Researcher: The target is an ABM domain-containing protein from a Myxococcales bacterium.

Target sequence: MSYGRITTVEFNSEQDAEQLKVHYRENAPATFPDAEMMISIQTGPTTAVAVSIYPTKESLDASNEARNALLEGYKASIKSVETIEGEVNLAFAR

Starting minibinder: SDDDPIDPDALADEVERIGRELDRRARGTSSPAKRRRYRAFALLSFAVARSPRSRATLRRMSQEQLRRFRRAQLKLAAIAMRQ

Predicted complex (target, then binder):
């Protein structure tokens, strides 16, 4: 039912990481309105992990156009991107 | 002033105008790399401005959230337009 994407990003510099972090924090909820949950974690000075959960695989696939545009737009800041997807087995918030 | 209220639909219209300018630049450049960059940011702008659900999300934002959104959008536009 719910479908998730996990994106791991390495950045070329701390400044590059900060620029996308600020943009994502402020703009992603409006850019990806179909996501049920979005979590972005700074895992190091130049690394981040983003988790997004969608109600269906179809809705996640539909988000790819905007997501790919975001990654393309910031590709001068990005050293590498790893993406995995799968069905959500548990999503819980207290 | 930064205290002036932001109309979320007017903000979305501003994002639309940014997208149209980027799209115009994409059509006007002979550089494939610049064209891809302009087109990418134009599509991102349109994803916000042209989606009713995106506009609904903006309408639920506080004034402080709208100010931060707008500042980040303008910074994104500046990045997109640099040589």
């Amino acid at each position: 039912m719910s479908y998730g994407r996990i994106t791991t990003v390495e950045f070329n510099s701390e400044q590059d990481a900060e620029q996308l972090k600020v943009h994502y924090r402020e703009n992603a909820p409006a850019t990806f309105p179909d996501a049920e949950m979005m979590i972005s974690i700074q895992t190091g000075p130049t690394t981040a992990v983003a988790v997004s959960i969608y109600p269906t695989k179809e809705s996640l696939d539909a988000s790819n156009e905007a997501r790919n545009a975001l990654l393309e737009g910031y590709k001068a800041s990005i050293k590498s991107v790893e993406t995995i997807e799968g069905e959500v087995n548990l999503a819980f918030a207290r | 002033s930064d205290d002036d209220p932001i109309d979320p639909d007017a903000l979305a219209d501003e994002v639309e105008r940014i997208g149209r300018e980027l799209d115009r630049r994409a059509r006007g450049t002979s550089s494939p790399a610049k064209r891809r960059r302009y087109r990418a940011f134009a599509l991102l702008s349109f994803a916000v401005a042209r989606s009713p659900r995106s506009r609904a999300t903006l309408r639920r934002m506080s004034q402080e959230q709208l100010r931060r959104f707008r500042r980040a959008q303008l910074k994104l536009a500046a990045i997109a337009m640099r040589q």

Modeller: All structures and binding outcomes here are computer predictions, not measurements.

Researcher: Is the binder's R68Y, Q73Y mutant predicted to bind more strongly?

Modeller: No, far more weakly. Arg68 and Gln73, in binder helix 4, rest against target Glu26 and Asn27. With both tyrosines, no reliable placement emerges. The rings may suit this polar patch poorly. The starting design remains the template, our best so far.

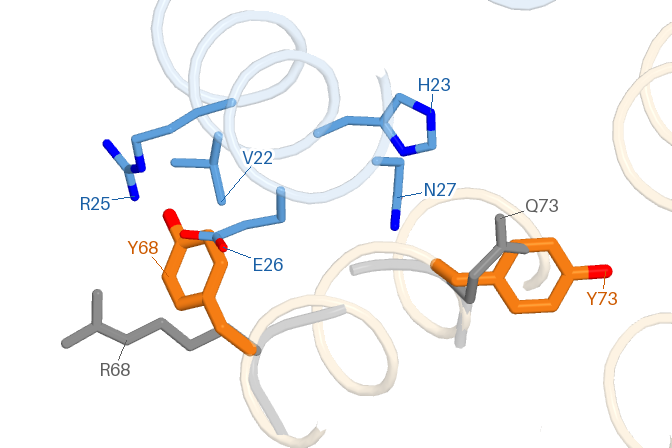
R68Y and Q73Y overlaid on the template's pose near target Glu26 and Asn27, with old side chains gray, new ones orange and target residues blue. The close-ups each come from a single predicted structure, whose polar contacts are dashed; only those that persist from model to model count as bonds in the text.

Researcher: Does R68Y with A72L make the binder less effective?

Modeller: Yes, far less, by prediction. Both original residues lie against target Glu26, and the mutant's docking is uncertain. Two larger side chains could crowd that spot, but neither is tested alone.

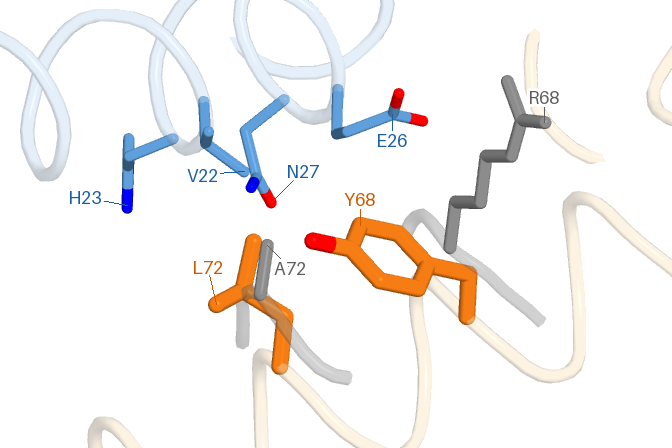
A72L and R68Y near target Val22, His23, Glu26 and Asn27.

Researcher: L76E: keep or toss?

Modeller: Keep; predicted binding improves greatly. Leu76, in helix 4, only packs against target His23 and Tyr74. Glutamate still packs against the histidine and hydrogen-bonds to both, apparently satisfying polar groups that leucine cannot. Binder Gln73 also gains a hydrogen bond to target Asn27. This becomes the template.

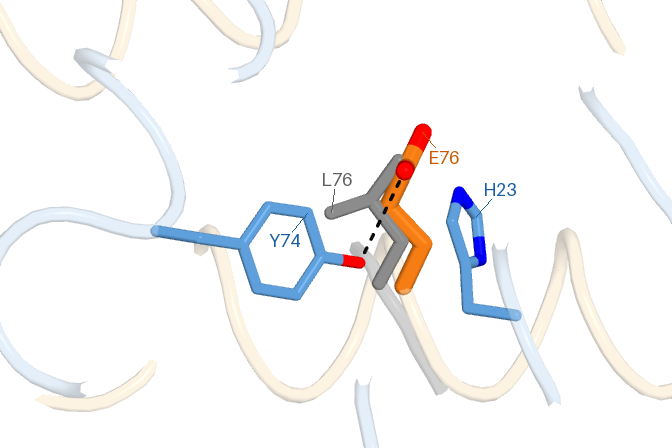
L76E beside target His23 and Tyr74.

Researcher: Should R36V with Q73I count as a gain of binding?

Modeller: No, a large predicted loss. Valine removes a positive charge in helix 2 near target Lys75 and touches target Glu72. But isoleucine cannot hydrogen-bond to target Asn27, and binder Glu76 loses its bond to target His23. Those losses may outweigh any relief from repulsion.

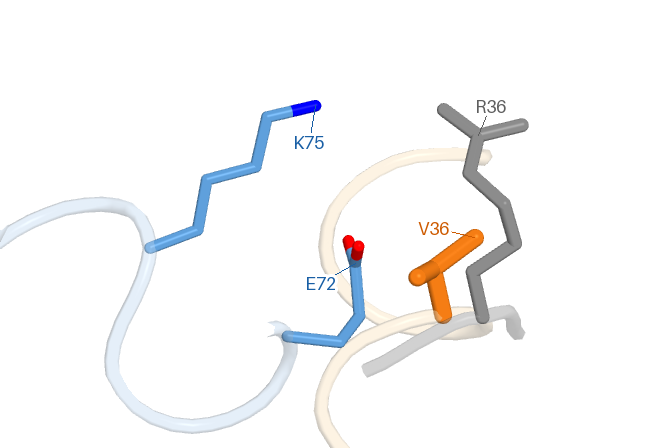
R36V near target Glu72 and Lys75.

Researcher: Is L43F with E76S predicted to bind more strongly?

Modeller: No, it appears comparable, so the template stays. Phenylalanine in helix 2 covers target Glu65, Ala66 and Ala69, as leucine does. Serine gives up packing on target His23 but keeps the bonds to it and Tyr74, suggesting that hydrogen bonding matters more than charge at binder position 76.

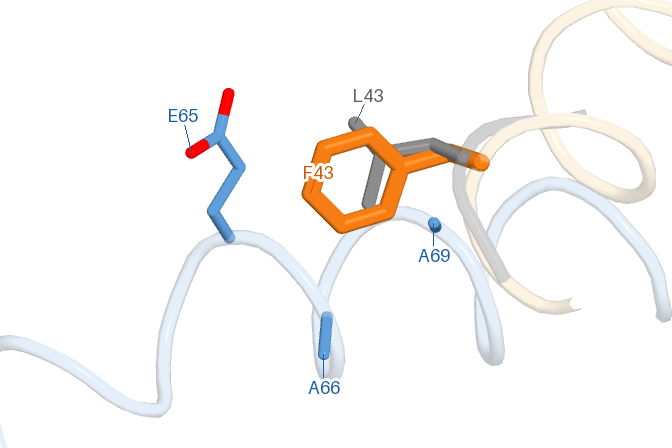
L43F beside target Glu65, Ala66 and Ala69.

Researcher: Does S54E make the binder less effective?

Modeller: Yes, predicted binding falls sharply. Ser54, in helix 3, hydrogen-bonds to the backbone of target Ala30. With glutamate, the model finds no convincing pose. A long, charged side chain probably fits badly so close to the target's backbone.

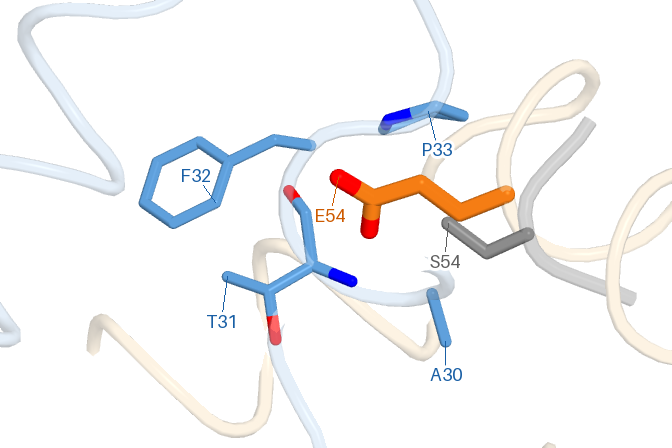
S54E near target Ala30, Thr31 and Pro33.

Researcher: L44K with S51E: keep or toss?

Modeller: Toss; predicted binding is far worse, with no dependable pose. Leu44, in helix 2, sits on target Ala66, Ala69 and Leu70, while loop residue Ser51 merely grazes target Pro33. Burying lysine's charge on that nonpolar patch is the likelier problem.

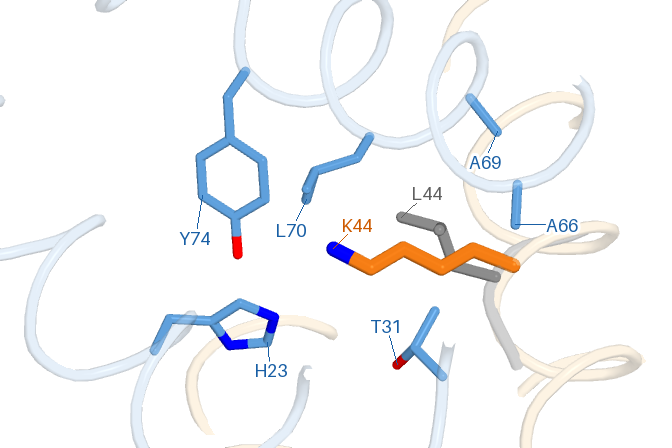
L44K overlaid on the template's pose near target Ala66, Ala69 and Leu70.

Researcher: Is L44R with E76A a gain-of-binding mutant?

Modeller: No, it is predicted to lose heavily, and its placement is unresolved. Arginine brings charge to the same nonpolar patch, and alanine's side chain cannot hydrogen-bond to target His23 or Tyr74. Either could be responsible.

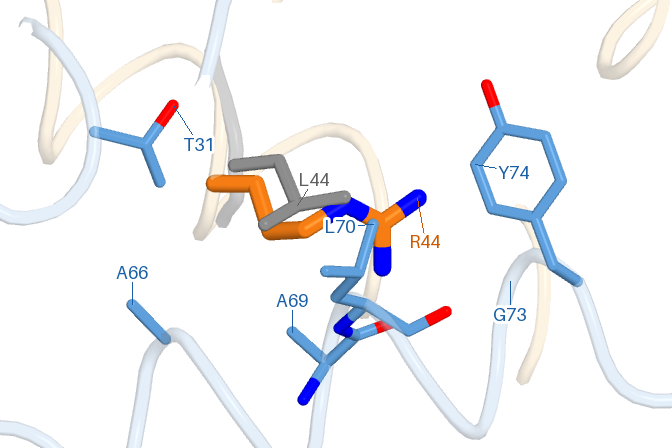
L44R overlaid on the template's pose near target Ala66, Ala69 and Leu70.

Researcher: Is L43I with S54G predicted to bind more strongly?

Modeller: Yes, plainly, and it becomes the template. Isoleucine keeps target Glu65 and Ala69 but leaves Ala66. Glycine drops serine's hydrogen bond and just brushes target Ala30 and Pro33, while binder Ile79 gains contact with target Tyr74. The contacts don't clearly explain the gain, and neither mutation can take sole credit.

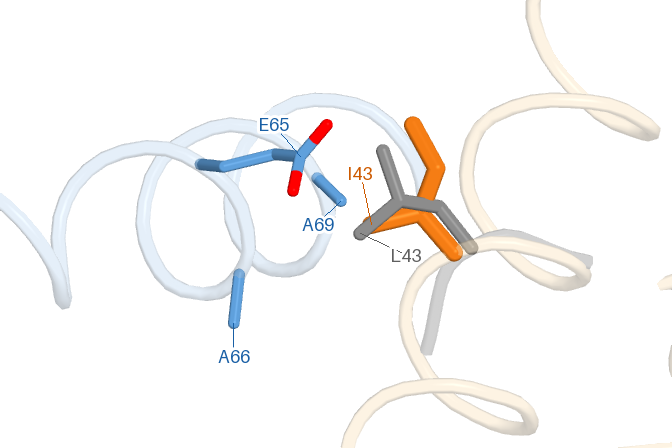
L43I beside target Glu65, Ala66 and Ala69.

Researcher: Does F41A with R82A make the binder less effective?

Modeller: Yes, much less, the model predicts. Phe41, in helix 2, lies over target Gly73 and Tyr74, whereas loop residue Arg82 hardly reaches target Ala76. Neither alanine holds a stable contact, and binder Ile79 leaves target Tyr74. Losing the aromatic ring probably costs most.

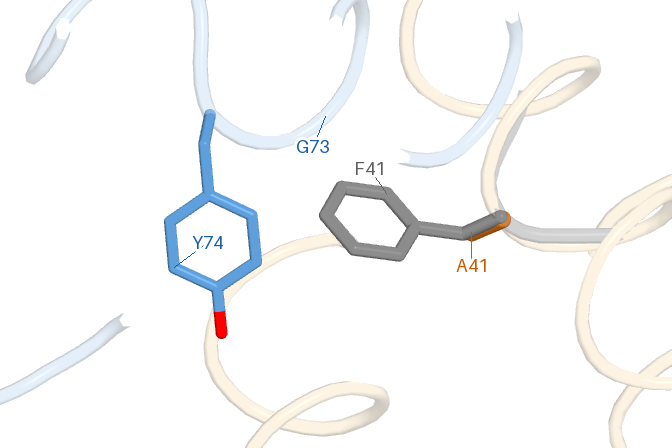
F41A near target Gly73 and Tyr74.

Researcher: G54H with F69N: keep or toss?

Modeller: Toss; predicted binding worsens greatly, and the docking is uncertain. Histidine adds bulk where glycine skims target Ala30 and Pro33. Asparagine removes the helix 4 ring that rests on target Asn27. Crowding and lost packing are both plausible.

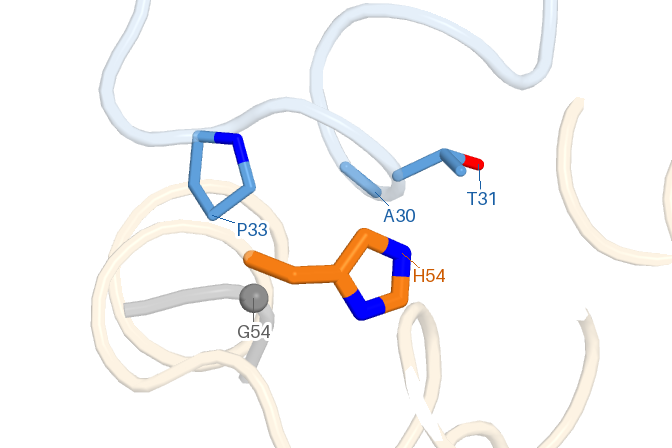
G54H overlaid on the template's pose near target Ala30, Thr31 and Pro33.

Researcher: Should L44H with F69D count as a gain of binding?

Modeller: No, a large predicted loss, without a trustworthy pose. Leucine on target Ala66, Ala69 and Leu70, and phenylalanine on target Asn27, both give way to polar residues that probably pack less well.

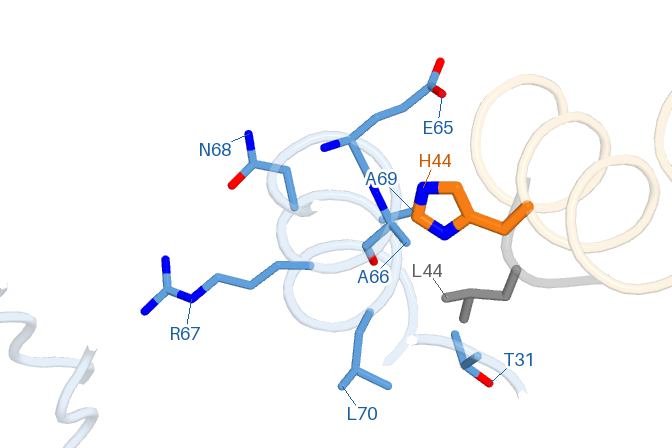
L44H overlaid on the template's pose near target Ala66, Ala69 and Leu70.

Researcher: Is G54W with R68Y predicted to bind more strongly?

Modeller: No, far more weakly, with no settled pose. Tyrosine cannot form the salt bridge that Arg68 now makes with target Glu26. Tryptophan replaces glycine beside target Ala30, and its bulk may be too much there, as with glutamate and histidine.

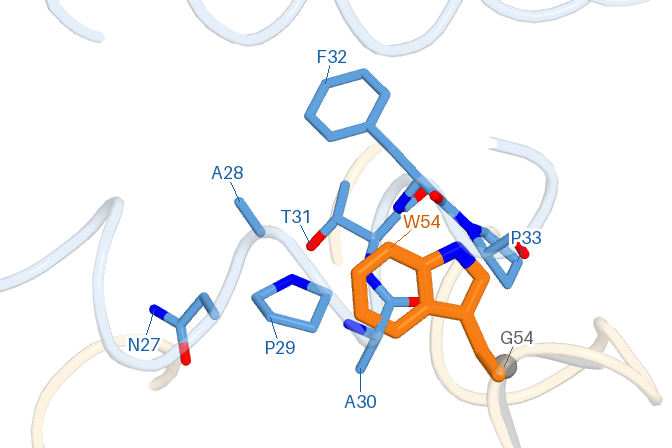
G54W overlaid on the template's pose near target Pro29, Ala30 and Pro33.

Researcher: Does V48T with Q73T make the binder less effective?

Modeller: No, about equally effective by prediction, so the template stands. Val48, in helix 2, packs against target Ala30 and Thr31. The similarly shaped threonine keeps Ala30 and hydrogen-bonds to Thr31, including its backbone. Binder Thr73 preserves the bond to target Asn27. Both hydroxyls find partners, which may explain the tolerance.

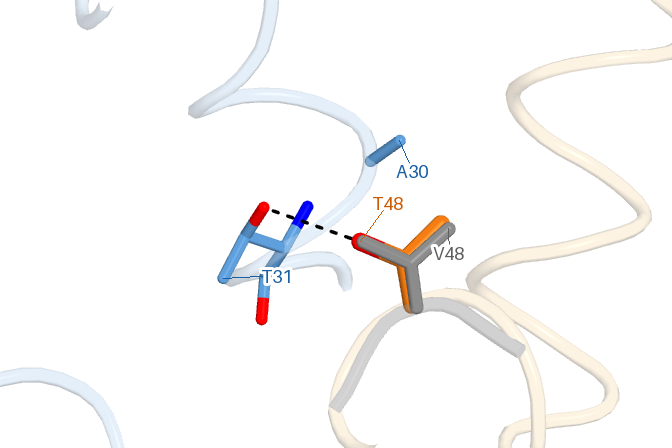
V48T beside target Ala30 and Thr31.

Researcher: A47L with R53H: keep or toss?

Modeller: Toss; predicted binding drops steeply. In helix 3, histidine trades arginine's salt bridge with target Asp34 for a hydrogen bond. In helix 2, leucine packs on target Ala66, which alanine only grazes, but binder Ile43, Leu44 and Ile79 lose contacts. Weaker charge pairing and displaced neighbours could both contribute.

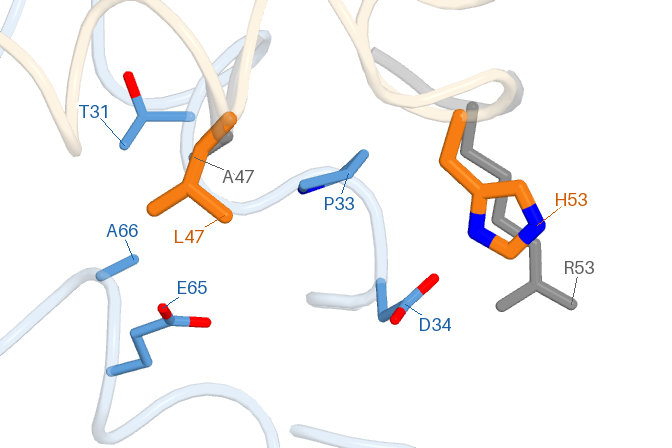
R53H and A47L near target Pro33, Asp34 and Ala66.

Researcher: Should R68K count as a gain of binding?

Modeller: No, it is predicted to be neutral, and the template keeps arginine. Lysine still lies against target Glu26 but makes no salt bridge, so that bridge seems dispensable, at least while a long, positive side chain remains.

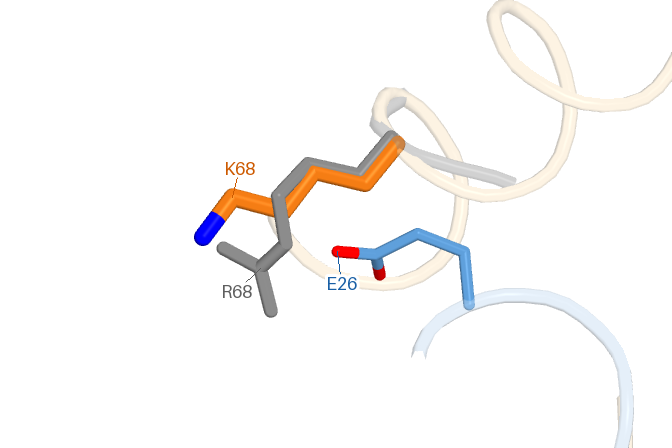
R68K beside target Glu26.

Researcher: Is F41R with E76I predicted to bind more strongly?

Modeller: No, far more weakly. Arginine replaces the ring's packing on target Gly73 and Tyr74 with a hydrogen bond to Gly73's backbone. Isoleucine touches target His23 but loses glutamate's bonds to it and Tyr74. Each site seems to receive the chemistry better suited to the other.

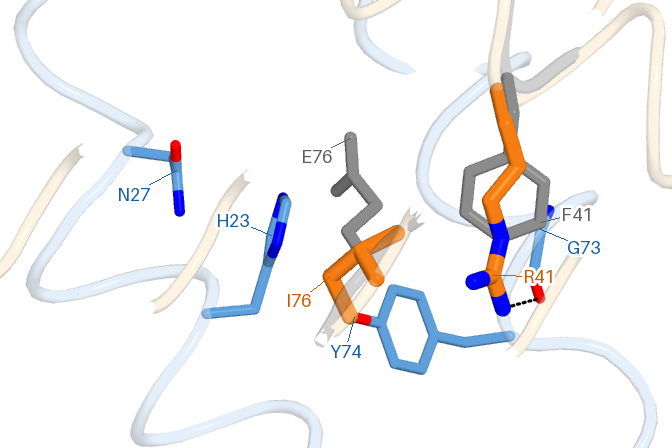
E76I and F41R near target His23, Gly73 and Tyr74.

Researcher: Does R36K with A72M make the binder less effective?

Modeller: Yes, plainly less in the prediction. Lysine touches target Glu72 but still puts positive charge near target Lys75. Methionine reaches target Val22 instead of alanine's partner Glu26, and binder Ile79 loses target Tyr74. The longer side chain may unsettle helix 4.

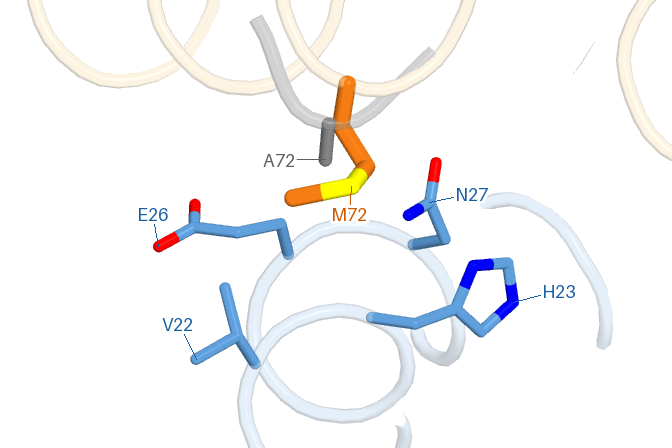
A72M near target Val22 and Glu26.

Researcher: L44F with F69Y: keep or toss?

Modeller: Toss; predicted binding is far worse. Tyrosine keeps the contact with target Asn27. Phe44 stays on target Ala69 and Leu70 but swaps Ala66 for Tyr74, while binder Glu76 loses its bond to target His23 and binder Ile79 leaves target Tyr74. The larger ring may disturb that network.

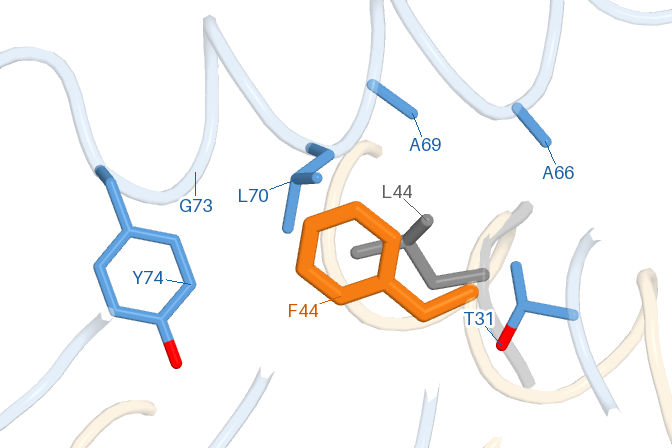
L44F near target Ala69, Leu70 and Tyr74.

Researcher: Which design is best overall?

Modeller: The one carrying L43I, S54G and L76E. It has a confidently modelled interface and is predicted to bind far better than the start.

Its sequence: SDDDPIDPDALADEVERIGRELDRRARGTSSPAKRRRYRAFAILSFAVARSPRGRATLRRMSQEQLRRFRRAQLKEAAIAMRQ

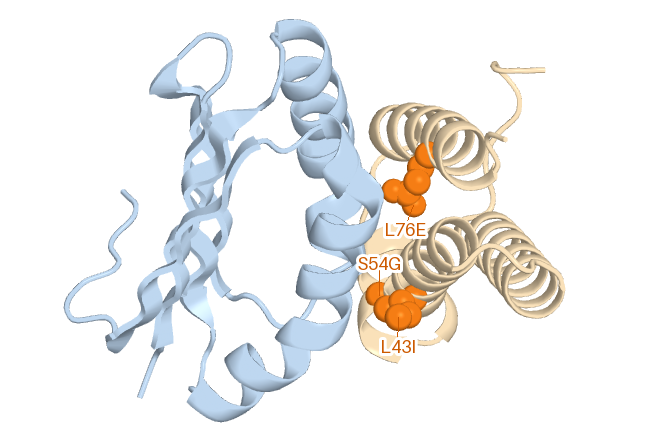
The final complex, with the target pale blue, the binder pale orange and the changed side chains as orange spheres.

Researcher: What does this target want from a binder?

Modeller: The predictions favor hydrophobic packing from helix 2: binder Phe41 over target Gly73 and Tyr74, and binder Leu44 on target Ala66, Ala69 and Leu70. Binder position 43 accepts several hydrophobic shapes, and 48 valine or threonine.

In helix 4, they favor hydrogen-bonding side chains: glutamate or serine at 76 for target His23 and Tyr74, and glutamine or threonine at 73 for target Asn27. Binder Phe69 packs on that asparagine, with arginine or lysine at 68 and a small residue at 72 beside target Glu26. In helix 3, they favor Arg53 paired with target Asp34, and glycine or serine at 54.

They disfavor bulk at binder positions 54 and 72, polar or aromatic residues at 44, losing the ring at 41 or 69, and nonpolar residues at 73 or 76. Most of this comes from paired mutations, so the firmest single-position lessons are the predicted gain from L76E, the loss from S54E and the tolerance of R68K.